Mutations at the interface between a nanobody and a DUF4303 protein

The surface covered by the binder combined a tryptophan-rich C-terminal tail, several acidic loops and neighbouring stretches of strand and helix. It belonged to a DUF4303 domain-containing protein from Gammaproteobacteria, and the binder was a nanobody (VHH) of 121 residues.

The target sequence, possibly one domain of the full protein, was: MKLEEQIEKLSDIGLSLNKGVTINDLLLSYSREEYESNPFDLILFVYGIEIEEEPWGRFVCDQAWNFDVEAIEDDGSYTEIVKQFHRIIGRAKSLEGLRDSVNLEEHYAELQYSVDGVNRLMKPEIDDDWADAKTIDIILSDLRQPGFDFYPKDNGQASIWFYLSESQAIELNKLANNVFNLERKPWWKVW

The starting nanobody sequence was: QVQLQESGGGVVGPGGSLRLACAFSGRSFSKYIMAWFRQTPGEERDFVAAINEDGSSTSYGDFVEGRFTITRDNAKNTVNLQMNFLKPEDTADYYCAAARLGAGGQKREYWGQGTQVTVSS

Structure prediction before any mutation:
């Protein structure tokens, strides 16, 4: 399947390239042949990444984000996480007062923000560079809109998060050979 | 780095009992789901038992049939498998496993080297 057709089919289900992003930007990551030999594989990863060329700070798709939970180092670590999840919901809720304080040596973190006028102050648990899973769950819950959800796709070292309605997630599974496990697993089926 | 060390394997007669232990070296033991698996030569690993992070929930493979009990002690960083009414078909290498899940199901997993359990007359 041609790269252009893959882009079109993803757009039809609600995953569009950001304005100003072109096929040349996708070709910074992989060759056309690599995209086309395995449709809806490398392109899904690339939709979650920042473009590795000037001007910096551009993303391929504002409904996807590649997130490695081993991301907690210093001040700004949690605020970056909130900013990125806020971006992939299309900034559909207000976000104000976003700030954090992170000190691994002193074993403390604080994160605060307001989403749609609702204040949040958290003290994420410090455990090496792992983002605190309870804190992430709260962030996602605060940002989630009715009828939409965050769908992670495992890529081995991290997860690519897509923000989709359930019907959009089902359609993406049809295109991409069930990249999401939409069935709940028992808690012990992690191996 | 997380390391797992099993102990307590050995030879026992049918109907006998053994208690396996798994020592967890590393940080944040209470963040890990802990499990026991077993493997016979030429076979895939079989799920034996799992215990969640705070020990409030357990699960067992069907072949266990109520004979084994998994427990954990988060103060001592240990997991135990009490095995009762052992049968010859329980003969296997027994492995301790640890898994930690982050947001989005991002996973880290670790395995011990195994301890041999042999059930024979």
């Amino acid at each position: 399947m041609k790269l252009e057709e893959q882009i079109e089919k993803l757009s039809d289900i609600g995953l569009s390239l950001n304005k100003g992003v072109t096929i040349n930007d996708l070709l910074l990551s992989y060759s056309r042949e690599e995209y086309e030999s395995n449709p809806f594989d490398l392109i899904l990863f690339v939709y979650g990444i920042e473009i590795e060329e000037e001007p910096w700070g551009r993303f391929v798709c504002d409904q996807a984000w590649n997130f490695d939970v081993e991301a907690i180092e210093d001040d700004g670590s949690y605020t970056e996480i909130v900013k990125q999840f806020h971006r992939i919901i299309g900034r559909a809720k207000s976000l104000e007062g976003l700030r954090d304080s992170v000190n691994l040596e002193e074993h403390y973190a604080e994160l605060q923000y307001s989403v749609d006028g609702v204040n949040r102050l958290m003290k994420p648990e410090i455990d090496d560079d792992w983002a605190d899973a309870k804190t992430i769950d709260i962030i996602l819950s605060d940002l989630r809109q009715p009828g939409f959800d965050f769908y992670p796709k495992d890529n081995g070292q991290a997860s690519i998060w897509f923000y989709l309605s359930e019907s959009q997630a089902i359609e993406l599974n049809k295109l991409a050979n069930n990249v999401f496990n939409l069935e709940r697993k028992p808690w012990w089926k992690v191996w | 780095q997380v390391q797992l060390q099993e102990s307590g394997g050995g030879v026992v007669g049918p109907g006998g009992s053994l208690r396996l232990a798994c020592a967890f070296s590393g940080r944040s033991f209470s963040k890990y789901i802990m499990a026991w698996f077993r493997q016979t030569p030429g076979e895939e690993r079989d799920f034996v038992a799992a215990i969640n992070e705070d020990g409030s929930s357990t699960s067992y493979g069907d072949f266990v049939e109520g004979r084994f009990t998994i427990t954990r002690d988060n103060a001592k960083n240990t997991v135990n498998l009490q095995m009762n009414f052992l049968k010859p078909e329980d003969t296997a290498d027994y492995y301790c496993a640890a898994a930690r899940l982050g947001a989005g199901g991002q996973k880290r997993e670790y395995w011990g080297q195994g301890t041999q359990v042999t059930v024979s007359s």

All structures and binding changes described here were computed, and none was measured. Residues are numbered sequentially along each chain, without an antibody numbering scheme. Every mutation was made in the nanobody, and each variant was built on and compared with the reference, the best design up to that point.

The first variant, A35V, altered a CDR1 alanine that rested against target W191. With this mutation, the binder was predicted to grip the target less well, and it was not kept. The valine still met W191, and binder E109 gained a hydrogen bond to that tryptophan, but binder I33 lost contact with it. The branched side chain may have disturbed the seating of the indole ring, at a cost that new contacts elsewhere did not repay.

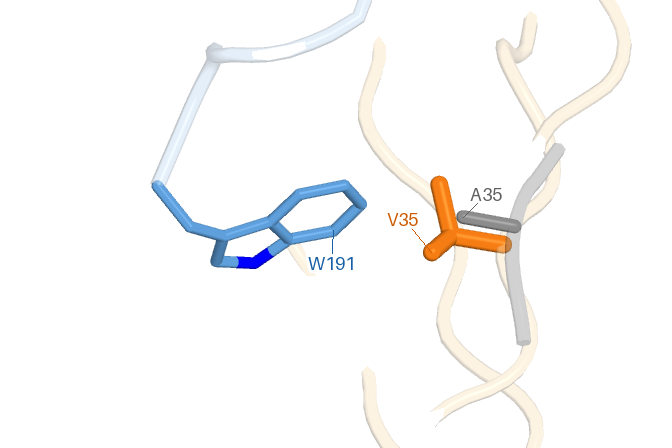
A35V is shown beside target W191, with the old side chain in gray, the new one in orange and the target in blue. Each close-up shows one of several predicted models, with close polar atoms joined by dashes; the text goes by what most predictions agree on, which may be fewer bonds.

L101S replaced a CDR3 leucine that packed against target V190. The binder bearing it was predicted to stick less well than the reference, which was retained. The serine only grazed target W130 and V190, suggesting that a short polar side chain could not supply the nonpolar cover that leucine had given the valine.

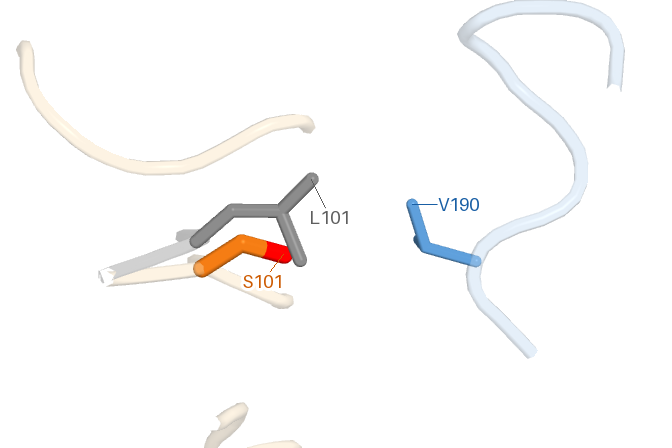
L101S is shown with target V190.

R108K exchanged one positive residue for another in CDR3, where the arginine formed a salt bridge with target E70 and lay against W130. Once the lysine was in place, the modelled binder held the target more loosely, and the arginine stayed. Both interactions survived, so the contacts alone did not explain the loss. Arginine's flat guanidinium group may suit a site between a carboxylate and an aromatic ring better than lysine's amine does.

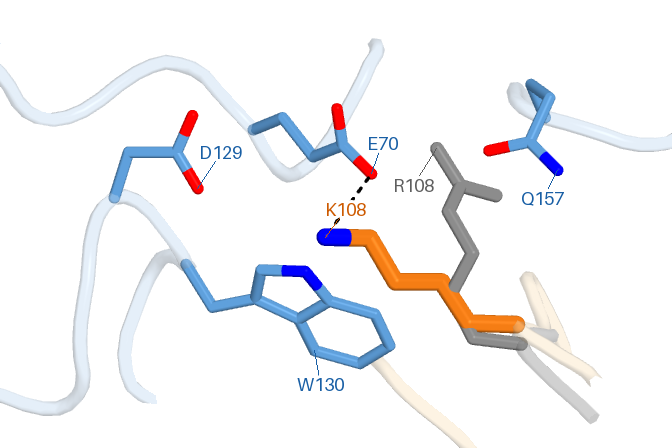
R108K is shown among target E70, D129, W130 and Q157.

S28N/A98K changed a CDR1 serine that hydrogen bonded to target D127, together with a CDR3 alanine that scarcely reached W191. Predicted affinity fell far below that of the reference, and the pair was discarded. The binder could not be placed on the target with confidence, leaving no contacts to interpret. Both mutations added bulk, but the loss could not be assigned to either.

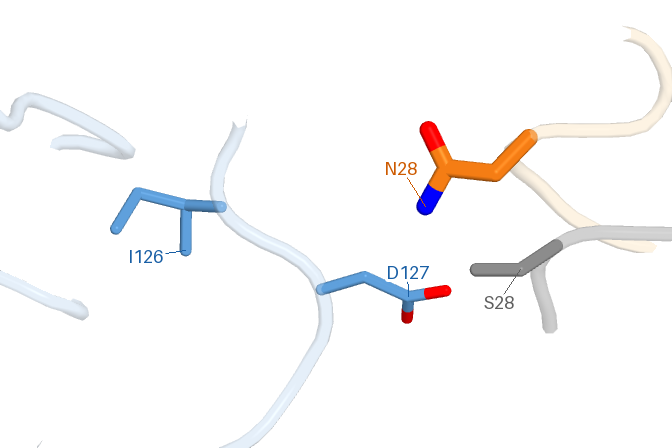
The S28N mutation is shown near target I126 and D127.

R100L/K107G removed two positive side chains from CDR3. R100 had formed a salt bridge with target D127 and packed on W130, while K107 had hydrogen bonded to the backbone of V190. According to the model, the combination likely diminished binding greatly, and it too was set aside. No reliable arrangement of the complex emerged. Lost polar anchors and the flexibility of glycine were plausible causes that this variant could not separate.

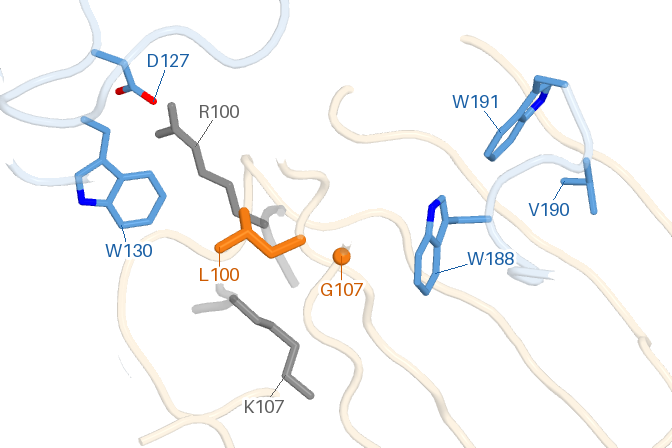
R100L/K107G is shown with target D127, W130, W188, V190 and W191.

S28H returned to the serine that hydrogen bonded to target D127, this time as a single mutation. Relative to the reference, computed affinity was sharply lowered, so the serine remained. The histidine lay against D127 without forming the hydrogen bond. A small hydroxyl group probably fitted this carboxylate in a way that a ring could not, which was consistent with the earlier S28N/A98K result without establishing its cause.

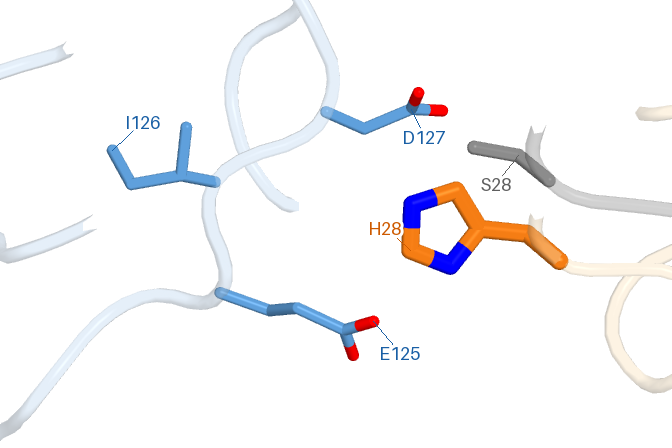
S28H is shown beside target E125, I126 and D127.

K107L altered only the lysine that bonded to the backbone of target V190. With leucine there, the binder was expected to grip far worse, and the mutation was rejected. The model offered no dependable picture of the complex. Neither leucine nor the glycine tried earlier can donate a side-chain hydrogen bond, so the lysine's polar reach to the target's tail may have been important, whatever R100L had done in the double variant.

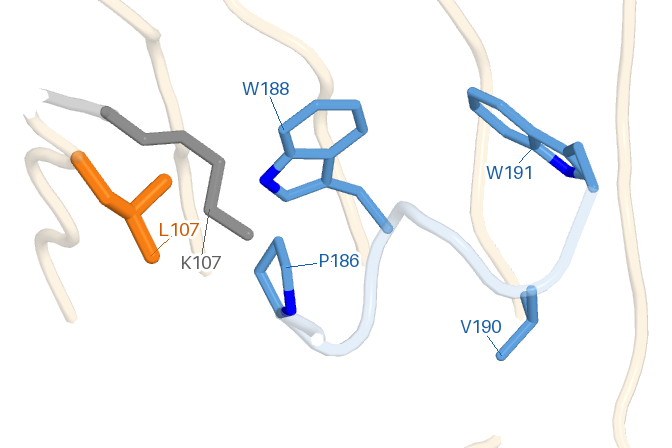
K107L is shown with target P186, W188, V190 and W191.

S59H changed a CDR2 serine that packed against target W188. The binder bearing it was predicted to stick better than the reference, and became the new reference. The histidine kept the packing and added a hydrogen bond to W188, while binder A99 gained contact with V190. An imidazole offers both a flat face and polar nitrogens, which probably made it a good partner for tryptophan.

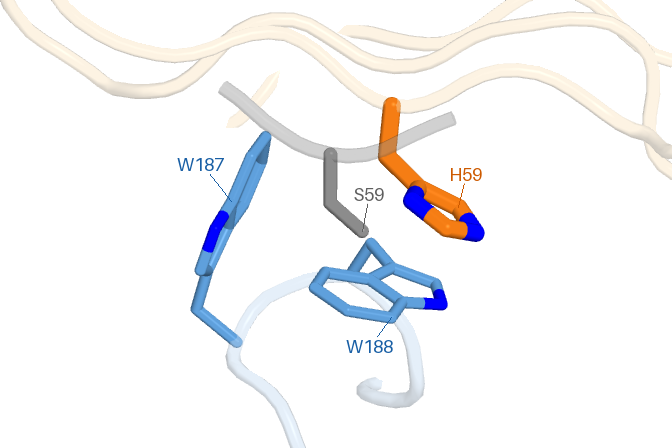
S59H is shown beside target W187 and W188.

N52S shortened a CDR2 asparagine that lay against target W187. With the serine installed, the modelled binder held the target about as before, and the mutation was not carried forward. The serine also packed on W187, suggesting that this contact did not depend on the amide group.

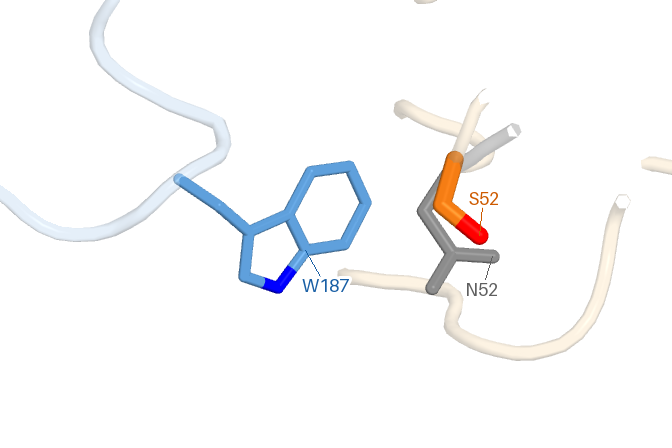
N52S is shown with target W187.

A99L enlarged a CDR3 alanine that now touched both target V190 and W191. Predicted affinity decreased relative to the reference, and the alanine was kept. The leucine touched the same residues, and binder R108 gained a salt bridge with target D68, but framework W111 lost its contact with W191. As with A35V, a larger side chain next to this tryptophan seemed to displace another of its partners.

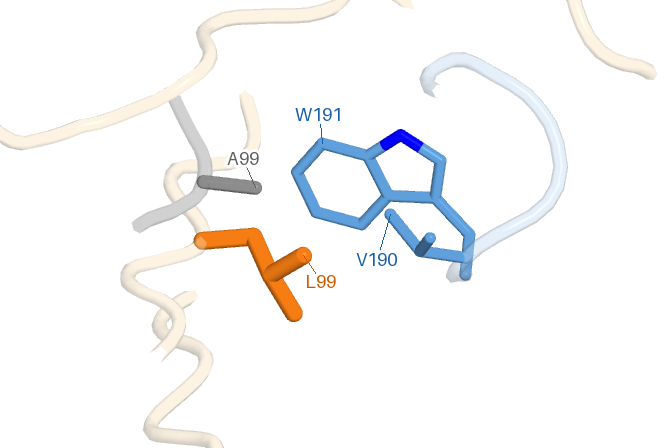
A99L is shown against target V190 and W191.

S57L replaced a CDR2 serine that packed on target W187. The model indicated that it likely had little effect on binding, so the reference stood. The leucine also packed on W187, and extra nonpolar bulk apparently brought no advantage at this position.

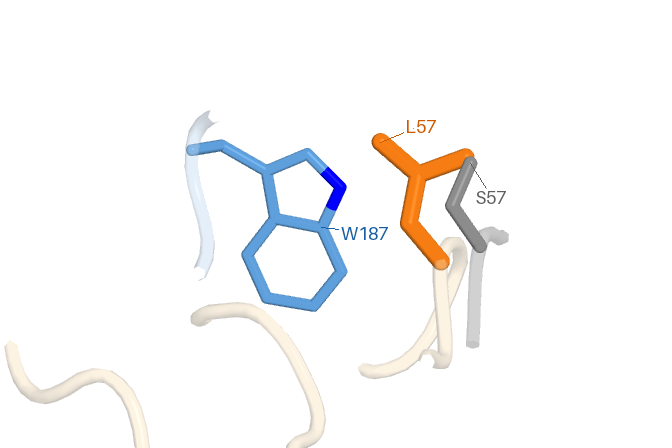
S57L is shown with target W187.

S57D/A103N changed the same serine beside target W187, along with a CDR3 alanine that touched I136 in a target helix. Relative to the reference, computed affinity was raised, and both mutations joined S59H in a new reference. D57 kept the packing on W187 and added a hydrogen bond to it. N103 hydrogen bonded to target D137 and the backbone of A133, and packed against A133, I136 and W161. Nearby, binder Q106 traded its hydrogen bonds to target D68 and the Q157 backbone for one to the F67 backbone. Each new side chain thus added polar interactions to existing packing, a plausible source of the gain, although neither was tested alone.

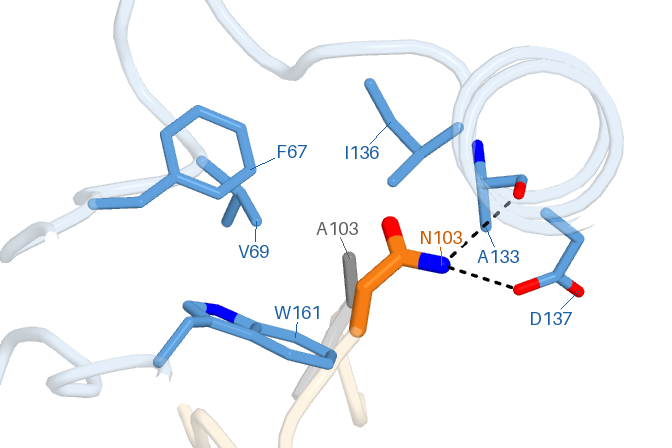
The A103N mutation is shown among target F67, V69, A133, I136, D137 and W161.

N103F replaced the new asparagine, which had bonded to target A133 and D137 and packed on I136 and W161. With phenylalanine, the binder was predicted to grip far worse, and the asparagine was retained. The ring packed widely, against A133, I136, D137, L140 and W161, but the hydrogen bonds were gone. It may have crowded the helix or covered the D137 carboxylate without offering it a polar partner.

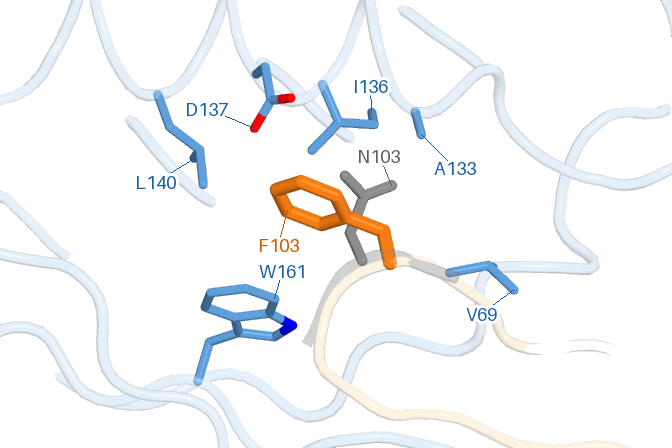
N103F is shown among target V69, A133, I136, D137, L140 and W161.

I51S altered a CDR2 isoleucine that only brushed target W187. The binder bearing it was expected to stick about as well as the reference, which was left unchanged. The serine was equally peripheral, so this side chain probably contributed little to the interface.

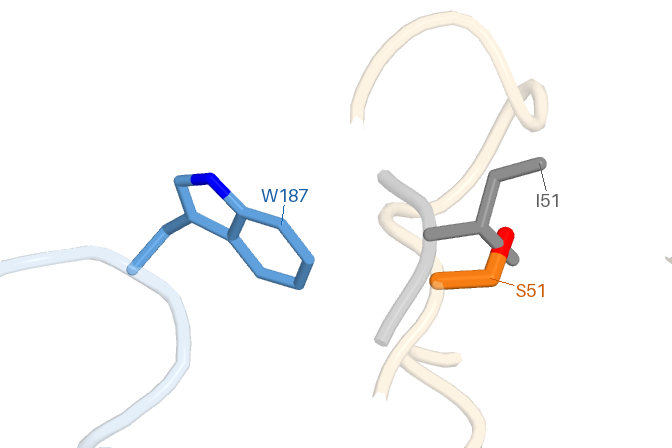
I51S is shown near target W187.

L101M revisited the leucine that packed on target V190. With methionine in its place, the modelled binder held the target much as before, and the leucine was kept. Methionine preserved the contact with V190, while binder Q106 returned to its earlier hydrogen-bond partners. Taken with L101S, this suggested that position 101 needed a sizeable nonpolar side chain but tolerated a change in its shape.

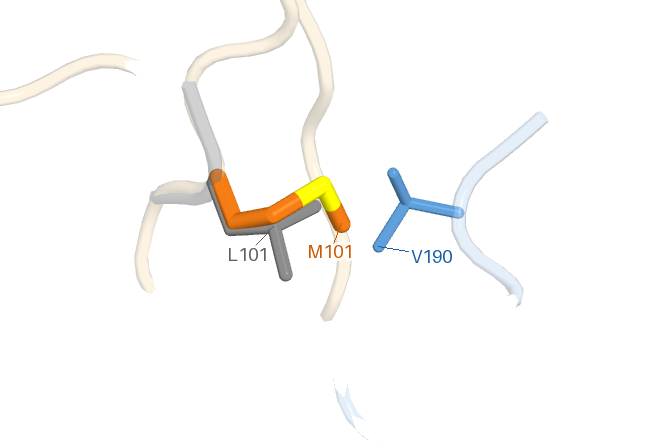
L101M is shown with target V190.

The best design overall carried S57D/S59H/A103N. Its predicted binding was far better than that of the starting nanobody, although confidence in the modelled interface was only moderate.

The final sequence was: QVQLQESGGGVVGPGGSLRLACAFSGRSFSKYIMAWFRQTPGEERDFVAAINEDGSDTHYGDFVEGRFTITRDNAKNTVNLQMNFLKPEDTADYYCAAARLGNGGQKREYWGQGTQVTVSS

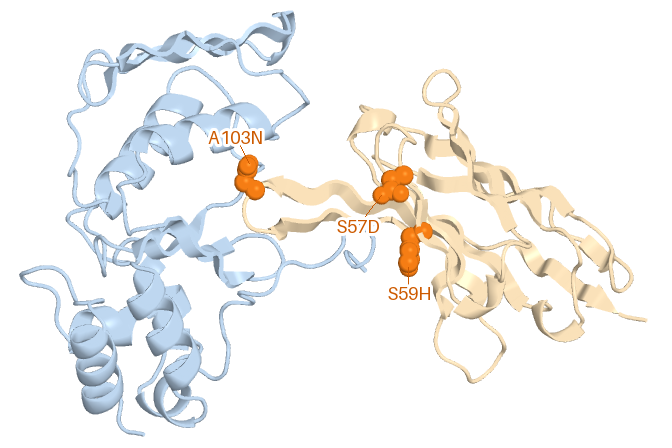
The final complex is shown with the target in pale blue, the binder in pale orange and the side chains that differ from the start as orange spheres.

Taken together, the predictions favored a binder that fitted closely around the target's tail and met nearby polar groups with hydrogen bonds. Target W191, lined by binder I33, F37, A97 and W111, was best served by keeping alanine at binder positions 35 and 99. Target V190 called for leucine or methionine at 101 and lysine at 107. Histidine at 59 suited target W188, while aspartate at 57, facing W187, and asparagine at 103, facing the helix, were favored as a pair. Along the acidic loops, the preferred binder residues were serine at 28 for D127 and arginine at 108 for E70 and W130; R100 also paired with D127, but was never mutated alone. Binder positions 51 and 52 tolerated serine. The changes to avoid, on these predictions, were added bulk beside W191, a short polar residue at 101, lysine at 108, and ring or nonpolar side chains that gave up the hydrogen bonds at 28, 103 and 107.